Side-chain substitutions in a minibinder against a MarR family regulator

The target is a MarR family transcriptional regulator from Alphaproteobacteria.

Target sequence: MEFELSGHAGLKLWKQALTNIVFKKGPDLTTRQLSVLLIVFLEPKKHTVRGLAASLNVSKPVITRCIDSLSIQGLVKRVRDEEDRRSVLIQRTVKGAVFLTDFAELIEKSYLENQVKLNNI

Starting binder sequence: HVDLSKLPPAERRRYILARRFAELFAVVGYMKHELELLTEENKQIARDMVNRKLADWGEEYRDVMDVAAFNRLSRQVREYVEAQ

A model of the two together, with the target as the first chain:
């Protein structure tokens, strides 16, 4: 493959992050749930079910189920919008920040180790 | 930026450990200032994360670390979790 070293490095990062989450018995999130979590923590804006559904090109009920699951696990929370109390925002939690901090560290560690290996090829 | 692939292995691992502490302080600061680390429940979650990371790093980097510096930084980040 023309991009095997670069694509392999990316796949190795993904593999290491996922296997470590499983090893540490962390939350077992679907692709949609993890995507929602990452959007909520990485994009600096108000997050709503409608906005998340648009971002992922899925229906609002699909996002509502993702939020229900993430909220039960304490990874996000629902709060009323102070500017429009009929509107519900999806907000970050300390527990969600801890999960993503652990995930980010595993990715960084694998990247730094893989960078050394790539330079030696 | 430092090219980690060009550092001796022990020096590389010490540099990475230093970055890990800097990142941990930044995450605790984020929790304190953006997520309102005011409840005992949330403080306990942050405390548990910090203690777990320090234990893991203390084992992983034991052969290359400056033990006095590691202990000092560990105390500082634990105090930062508790500070108002």
């Amino acid at each position: 493959m023309e991009f095997e070293l670069s694509g392999h490095a990316g796949l190795k990062l993904w593999k290491q992050a996922l296997t470590n989450i499983v090893f540490k018995k962390g939350p077992d999130l679907t692709t949609r749930q993890l995507s929602v979590l990452l959007i909520v923590f990485l994009e600096p804006k108000k997050h709503t079910v409608r906005g998340l559904a648009a971002s992922l090109n899925v229906s609002k009920p699909v996002i509502t189920r993702c939020i229900d699951s993430l909220s039960i696990q304490g990874l996000v929370k629902r709060v009323r919008d102070e500017e429009d109390r009929r509107s519900v925002l999806i907000q970050r939690t300390v527990k969600g920040a801890v999960f993503l901090t652990d995930f980010a560290e595993l990715i960084e560690k694998s990247y730094l180790e893989n960078q050394v290996k790539l330079n030696n090829i | 930026h430092v090219d980690l692939s060009k550092l001796p292995p022990a020096e590389r691992r010490r540099y990475i450990l230093a970055r890990r502490f800097a990142e941990l302080f930044a995450v605790v600061g984020y929790m304190k200032h953006e997520l309102e680390l005011l409840t005992e429940e949330n403080k306990q979650i942050a405390r548990d994360m910090v203690n777990r990371k320090l234990a893991d790093w203390g084992e992983e980097y034991r052969d290359v670390m400056d033990v006095a510096a590691f202990n000092r930084l560990s105390r500082q980040v634990r105090e930062y979790v508790e500070a108002q």

The structures described here are computed models, and every binding outcome is a prediction drawn from them rather than a measurement.

The first variant carries E23R and is compared with its parent, the best design so far, which at this point is the starting binder. With E23R installed, the binder is predicted to prove an equivalent one. In the first helix, E23 lies close to the like charge of target E108, and arginine turns that pairing into a salt bridge. The new bridge may add little because binder R19 and R20 already engage the same carboxylate. The parent is retained.

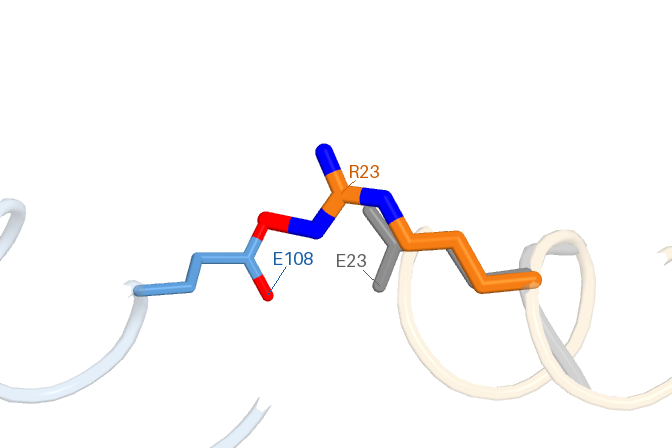
E23R beside target E108, with the old side chain in gray, the new one in orange and the target in blue. Here and below, any dashes link polar atoms that lie close in one sampled model; the discussion ignores those that don't recur across predictions.

The variant K53E brings a large loss of predicted affinity. K53, in the binder's second helix, forms salt bridges with target D102 and E105. With glutamate in its place, the model no longer settles on a reliable binding arrangement. The likely cause is that charge reversal both removes the attraction and sets a carboxylate against an acidic patch. Lysine stays.

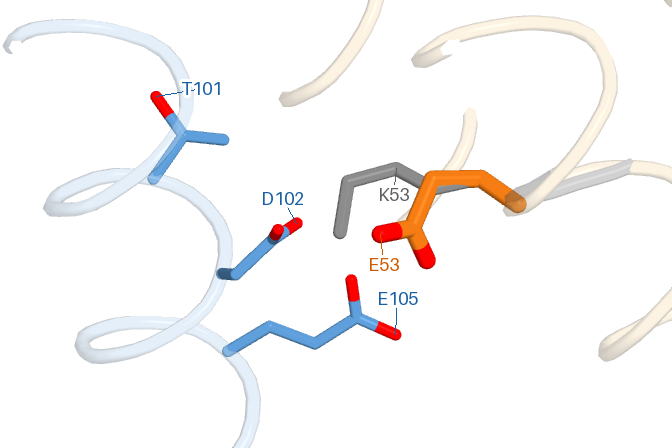
K53E, laid onto the parent's pose, with target T101, D102 and E105.

If A22S is introduced, binding is expected to stay about the same. Position 22 belongs to the first helix, and neither alanine nor serine makes a persistent contact with the target. A small added hydroxyl appears to be tolerated here, and the parent is unchanged.

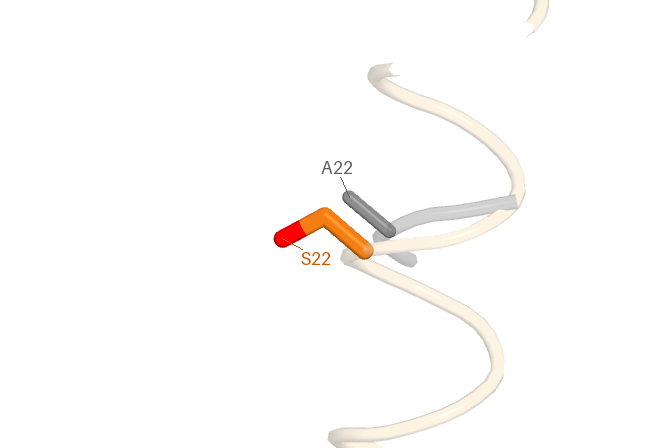
A22S, with no target residue near enough to be drawn.

The next variant is R19K/L35F/L37E/E60Q, and it is modeled as a looser binder than the parent. K19 preserves the salt bridge to target E108. In the loop between the first two helices, F35 keeps the leucine's contacts with target R92 and V94 and adds T93, while binder E34 gains a bridge to R92. However, E37 gives up the nonpolar contact with V94, and neutral Q60, in the second helix, loses the bridge to target K109. Binder I45 also leaves target K95, and binder D56 leaves target K24. The losses seem to outweigh the gains, but no single substitution can be blamed, and none is kept.

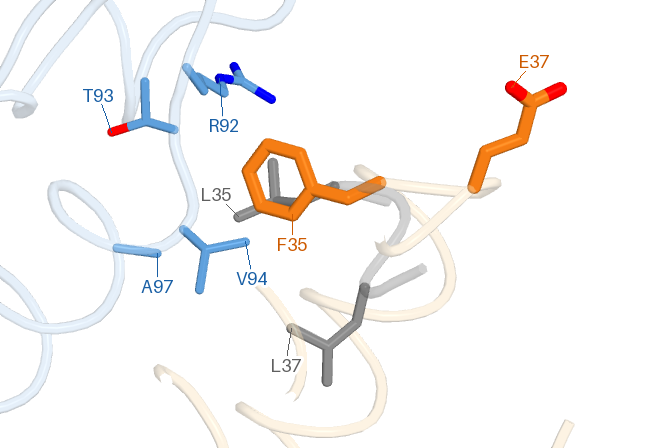
L35F and L37E with target R92, T93, V94 and A97.

With R20E/E23D/L37F/I45F installed, the binder is predicted to be far inferior, and no dependable complex emerges. In the parent, R20 bridges target E105 and E108. Reversing its charge while keeping an acid at position 23 plausibly creates strong repulsion. The two phenylalanines may also crowd target V94, which both L37 in the loop and I45 in the second helix normally touch. These effects cannot be separated, and the set is discarded.

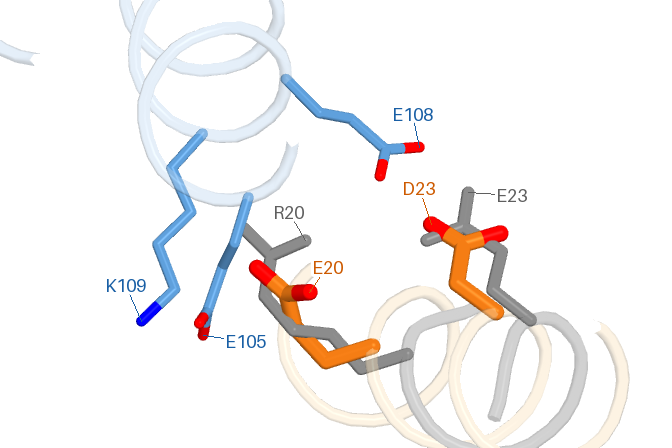
R20E and E23D with target E105, E108 and K109.

For the variant M31Y, the prediction is a loss of affinity. M31, at the end of the first helix, rests against target V94, A97 and V98. Tyrosine keeps the contacts with A97 and V98 and forms a hydrogen bond to T101, but no longer reaches V94. A flexible nonpolar chain probably follows this surface better than a rigid ring with a polar tip, so the parent keeps its methionine.

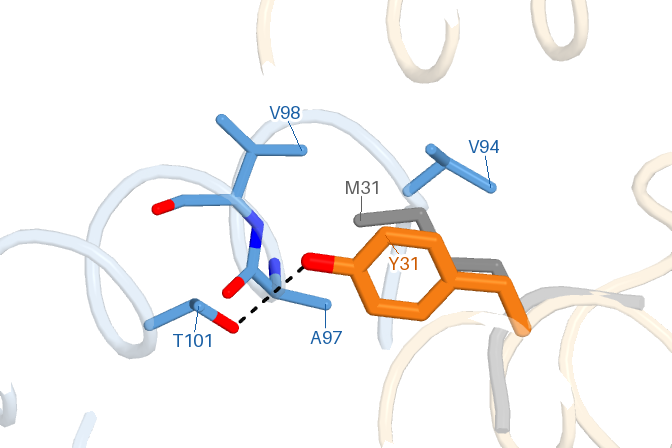
M31Y with target V94, A97, V98 and T101.

If the binder receives Y30N, binding is expected to weaken. Y30, in the first helix, makes a hydrogen bond to target R92. Asparagine can also form hydrogen bonds, but it is much shorter and finds no lasting partner on the target. Binder M31 loses target A97 and V98 as well, and the bridge from binder D56 to target K24 disappears, suggesting that the tyrosine helps to seat its neighbors. It is retained.

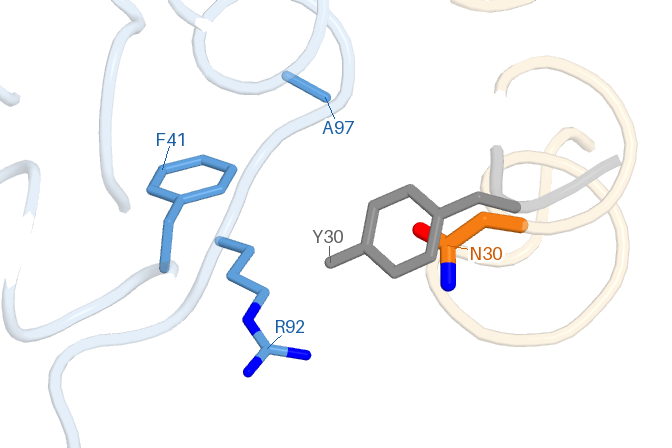
Y30N with target F41, R92 and A97.

The substitution under evaluation next is V77I, and the computed result is a binder about as tight as the parent. Binder position 77 lies in the third helix and stays clear of the target with either side chain. The extra methylene has no evident effect on recognition and is not adopted.

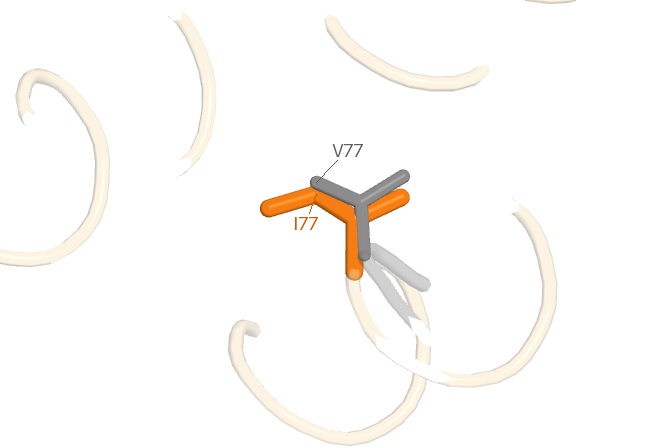
V77I in the binder, with no target residue within drawing range.

With A46I installed, the binder is predicted to prove superior. A46, in the second helix, has no regular contact with the target, whereas the longer, branched isoleucine reaches V94. The loop rearranges too: binder L37 leaves V94, and binder E36 comes against target K77 and T93, with a salt bridge to K77 and a hydrogen bond to the backbone of V94. The benefit may come from covering the nonpolar valine more fully, from the new loop contacts, or from both. This variant becomes the parent.

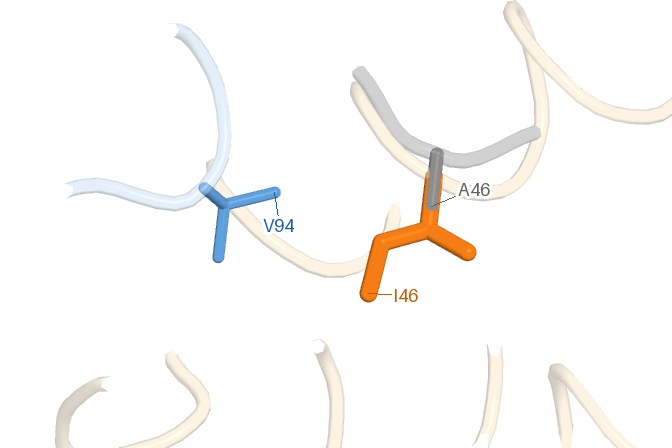
A46I beside target V94.

The variant V27A/Y30H/E36D/K53E shows a large loss of predicted affinity, and the model cannot place it on the target with any certainty. The first three substitutions shorten side chains that contact target T101, R92 and the region around K77 and V94, respectively. The fourth repeats the charge reversal opposite D102 and E105. Because K53E alone was similarly disruptive, it could account for the whole result, which therefore says little about the others. The A46I parent stands.

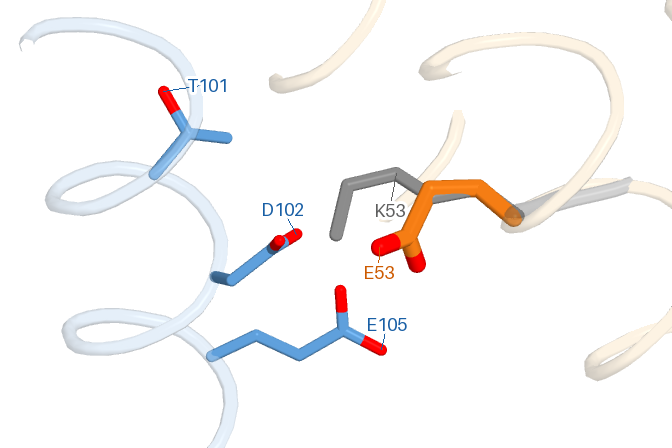
K53E from this variant, superimposed on the parent's pose, with target T101, D102 and E105.

If N42D/M49F/D56R/A69L is introduced, binding is predicted to weaken. In the second helix, D42 touches target V94 as the asparagine did, and F49 keeps the contact with V98 while extending to T101. R56 gains a salt bridge to target E105, but faces the like charge of target K24, formerly the aspartate's partner. L69, in the third helix, stays away from the interface. Binder E36 also loses its hold on target K77 and T93. The charge conflict or the rigid ring at position 49 could be responsible, but neither is tested alone. The set is not carried forward.

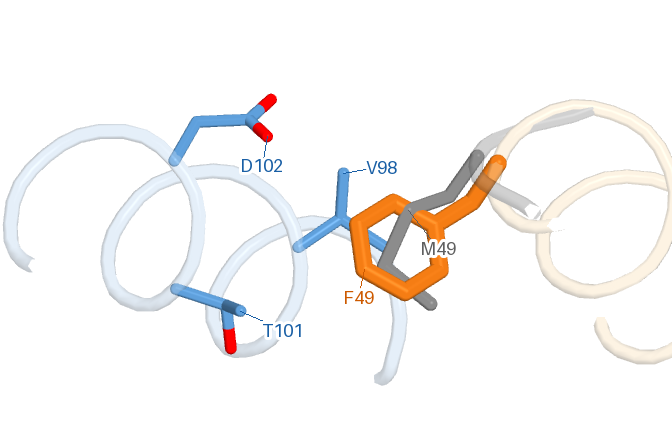
M49F with target V98, T101 and D102.

The variant R19M/R20H/M31R/E36V is modeled as a much looser binder than the parent. M19 touches target L112 and H20 still lies against E105, but the salt bridges that the arginines made to E105 and E108 are gone. R31 abandons the nonpolar surface of A97 and V98, and V36 keeps none of the glutamate's contacts. Binder Y30 and I45 also lose target R92 and K95, respectively, while binder L4 gains contact with L112. Taking charge away from an acidic patch and adding it opposite a nonpolar one probably harms both regions. The parent is kept.

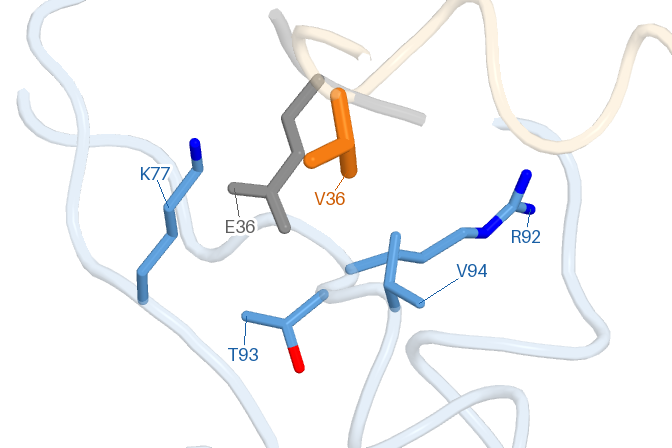
E36V with target K77, R92, T93 and V94.

With E36W installed, the binder is predicted to be markedly inferior. Tryptophan reproduces neither the salt bridge to target K77 nor the hydrogen bond to the V94 backbone, and its ring finds no stable resting place on the target. Binder I45 loses target K95 as well. As the only substitution, it carries the whole penalty, perhaps because a bulky, uncharged side chain disturbs how the loop and the adjoining helix sit. Glutamate remains.

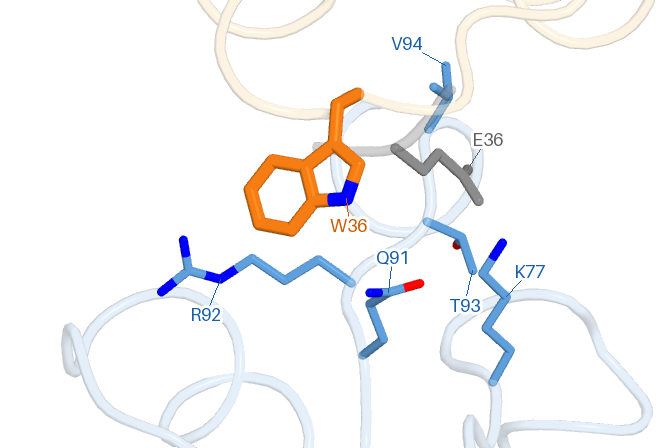
E36W with target K77, Q91, R92, T93 and V94.

The variant V27A gives predicted parity with the parent. V27, in the first helix, lies against target T101, which alanine only grazes. That contact appears to contribute little, and the result supports the view that V27A was not the main problem in the earlier combination containing K53E. With nothing gained, valine is kept.

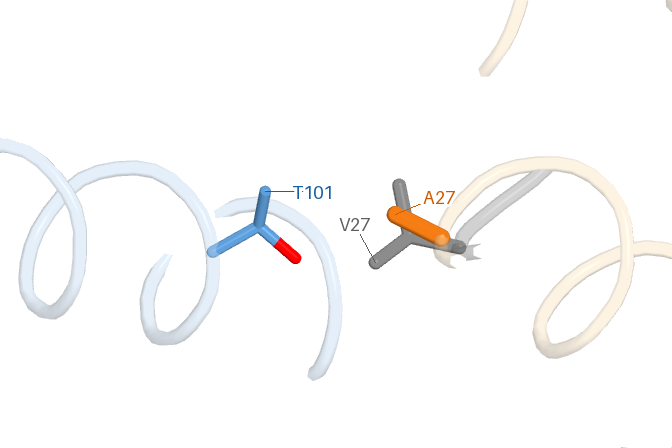
V27A beside target T101.

If A69E is introduced, binding is expected to remain much as it is. Neither side chain at this third-helix position engages the target. An added negative charge seems harmless away from the acidic patch, and the parent again stays in place.

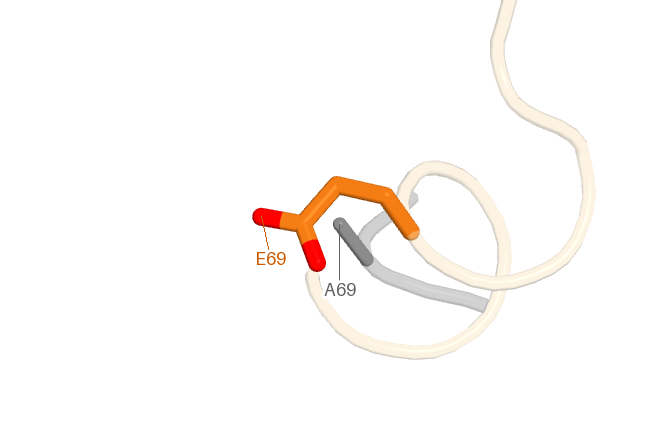
A69E, with no target residue close enough to be shown.

Next comes L4I/R20K/V27I/Y30F, computed to bind more loosely than the parent. Near the binder's amino terminus, I4 loses what was only a marginal contact with target L112. K20 preserves the salt bridges to E105 and E108, though it no longer lies closely against E105, and I27 still touches T101. F30 lacks the tyrosine hydroxyl and loses the hydrogen bond to target R92. Together with Y30N, this suggests that the bond matters, although the other substitutions may share the cost. None is adopted.

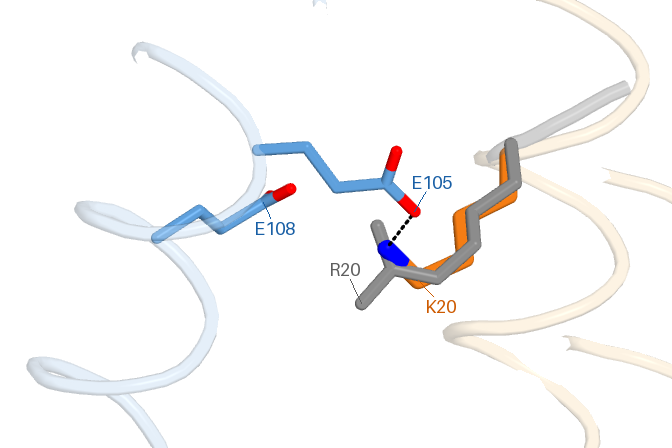
R20K with target E105 and E108.

With S5A/L37P/N42D/I45L installed, the binder is predicted to prove superior. A5 keeps the contact with target N119, D42 stays against V94, and L45 touches V94 and K95 as the isoleucine did. P37, like the parent's leucine, makes no sustained target contact. Binder M49 now reaches target T101 in addition to V98, while binder E36 loses K77 and T93, including its salt bridge. These contacts do not readily explain the gain. Proline may stiffen the loop, or leucine may favor the helix and fit better, but no substitution can be singled out. All four are carried forward.

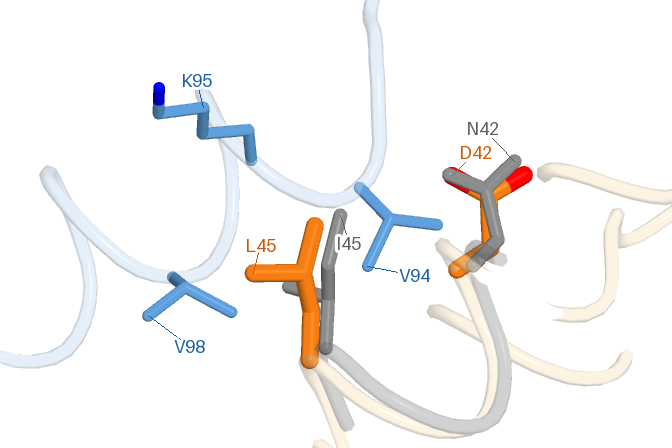
I45L and N42D with target V94, K95 and V98.

This last variant is the best design overall. It differs from the starting binder by S5A/L37P/N42D/I45L/A46I, has a confidently modeled interface, and is predicted to bind more tightly than the starting design.

Final binder sequence: HVDLAKLPPAERRRYILARRFAELFAVVGYMKHELEPLTEEDKQLIRDMVNRKLADWGEEYRDVMDVAAFNRLSRQVREYVEAQ

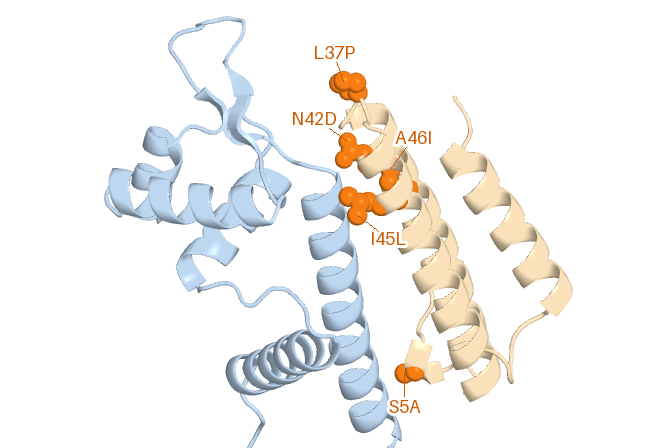
The whole final complex, with the target in pale blue, the binder in pale orange and the side chains that differ from the start as orange spheres.

Against this target, the predictions favor nonpolar side chains over V94, A97 and V98, supplied by binder M31, L35, L45, I46 and M49. Isoleucine at 46 is the only substitution predicted to help on its own, and methionine suits 31 better than tyrosine. At the edge of this patch, the models prefer tyrosine at 30, where it can form a hydrogen bond to target R92. They also favor glutamate over tryptophan at 36, although its contacts vary among the models and its salt bridge is absent from the best design.

Along the acidic face formed by target D102, E105 and E108, the predictions favor positive side chains at binder positions 19, 20, 52 and 53, with the clearest evidence for K53. In the final model, binder W57 adds a hydrogen bond to E105, and binder E60 pairs with target K109. Another positive charge at 23 brings no predicted benefit, and the substitutions tried singly at 22, 27, 69 and 77 make little difference. The changes to avoid, by these predictions, are an acid at 53, a bulky ring at 36, removal of the tyrosine at 30, and combinations that strip the positive charges from 19 and 20.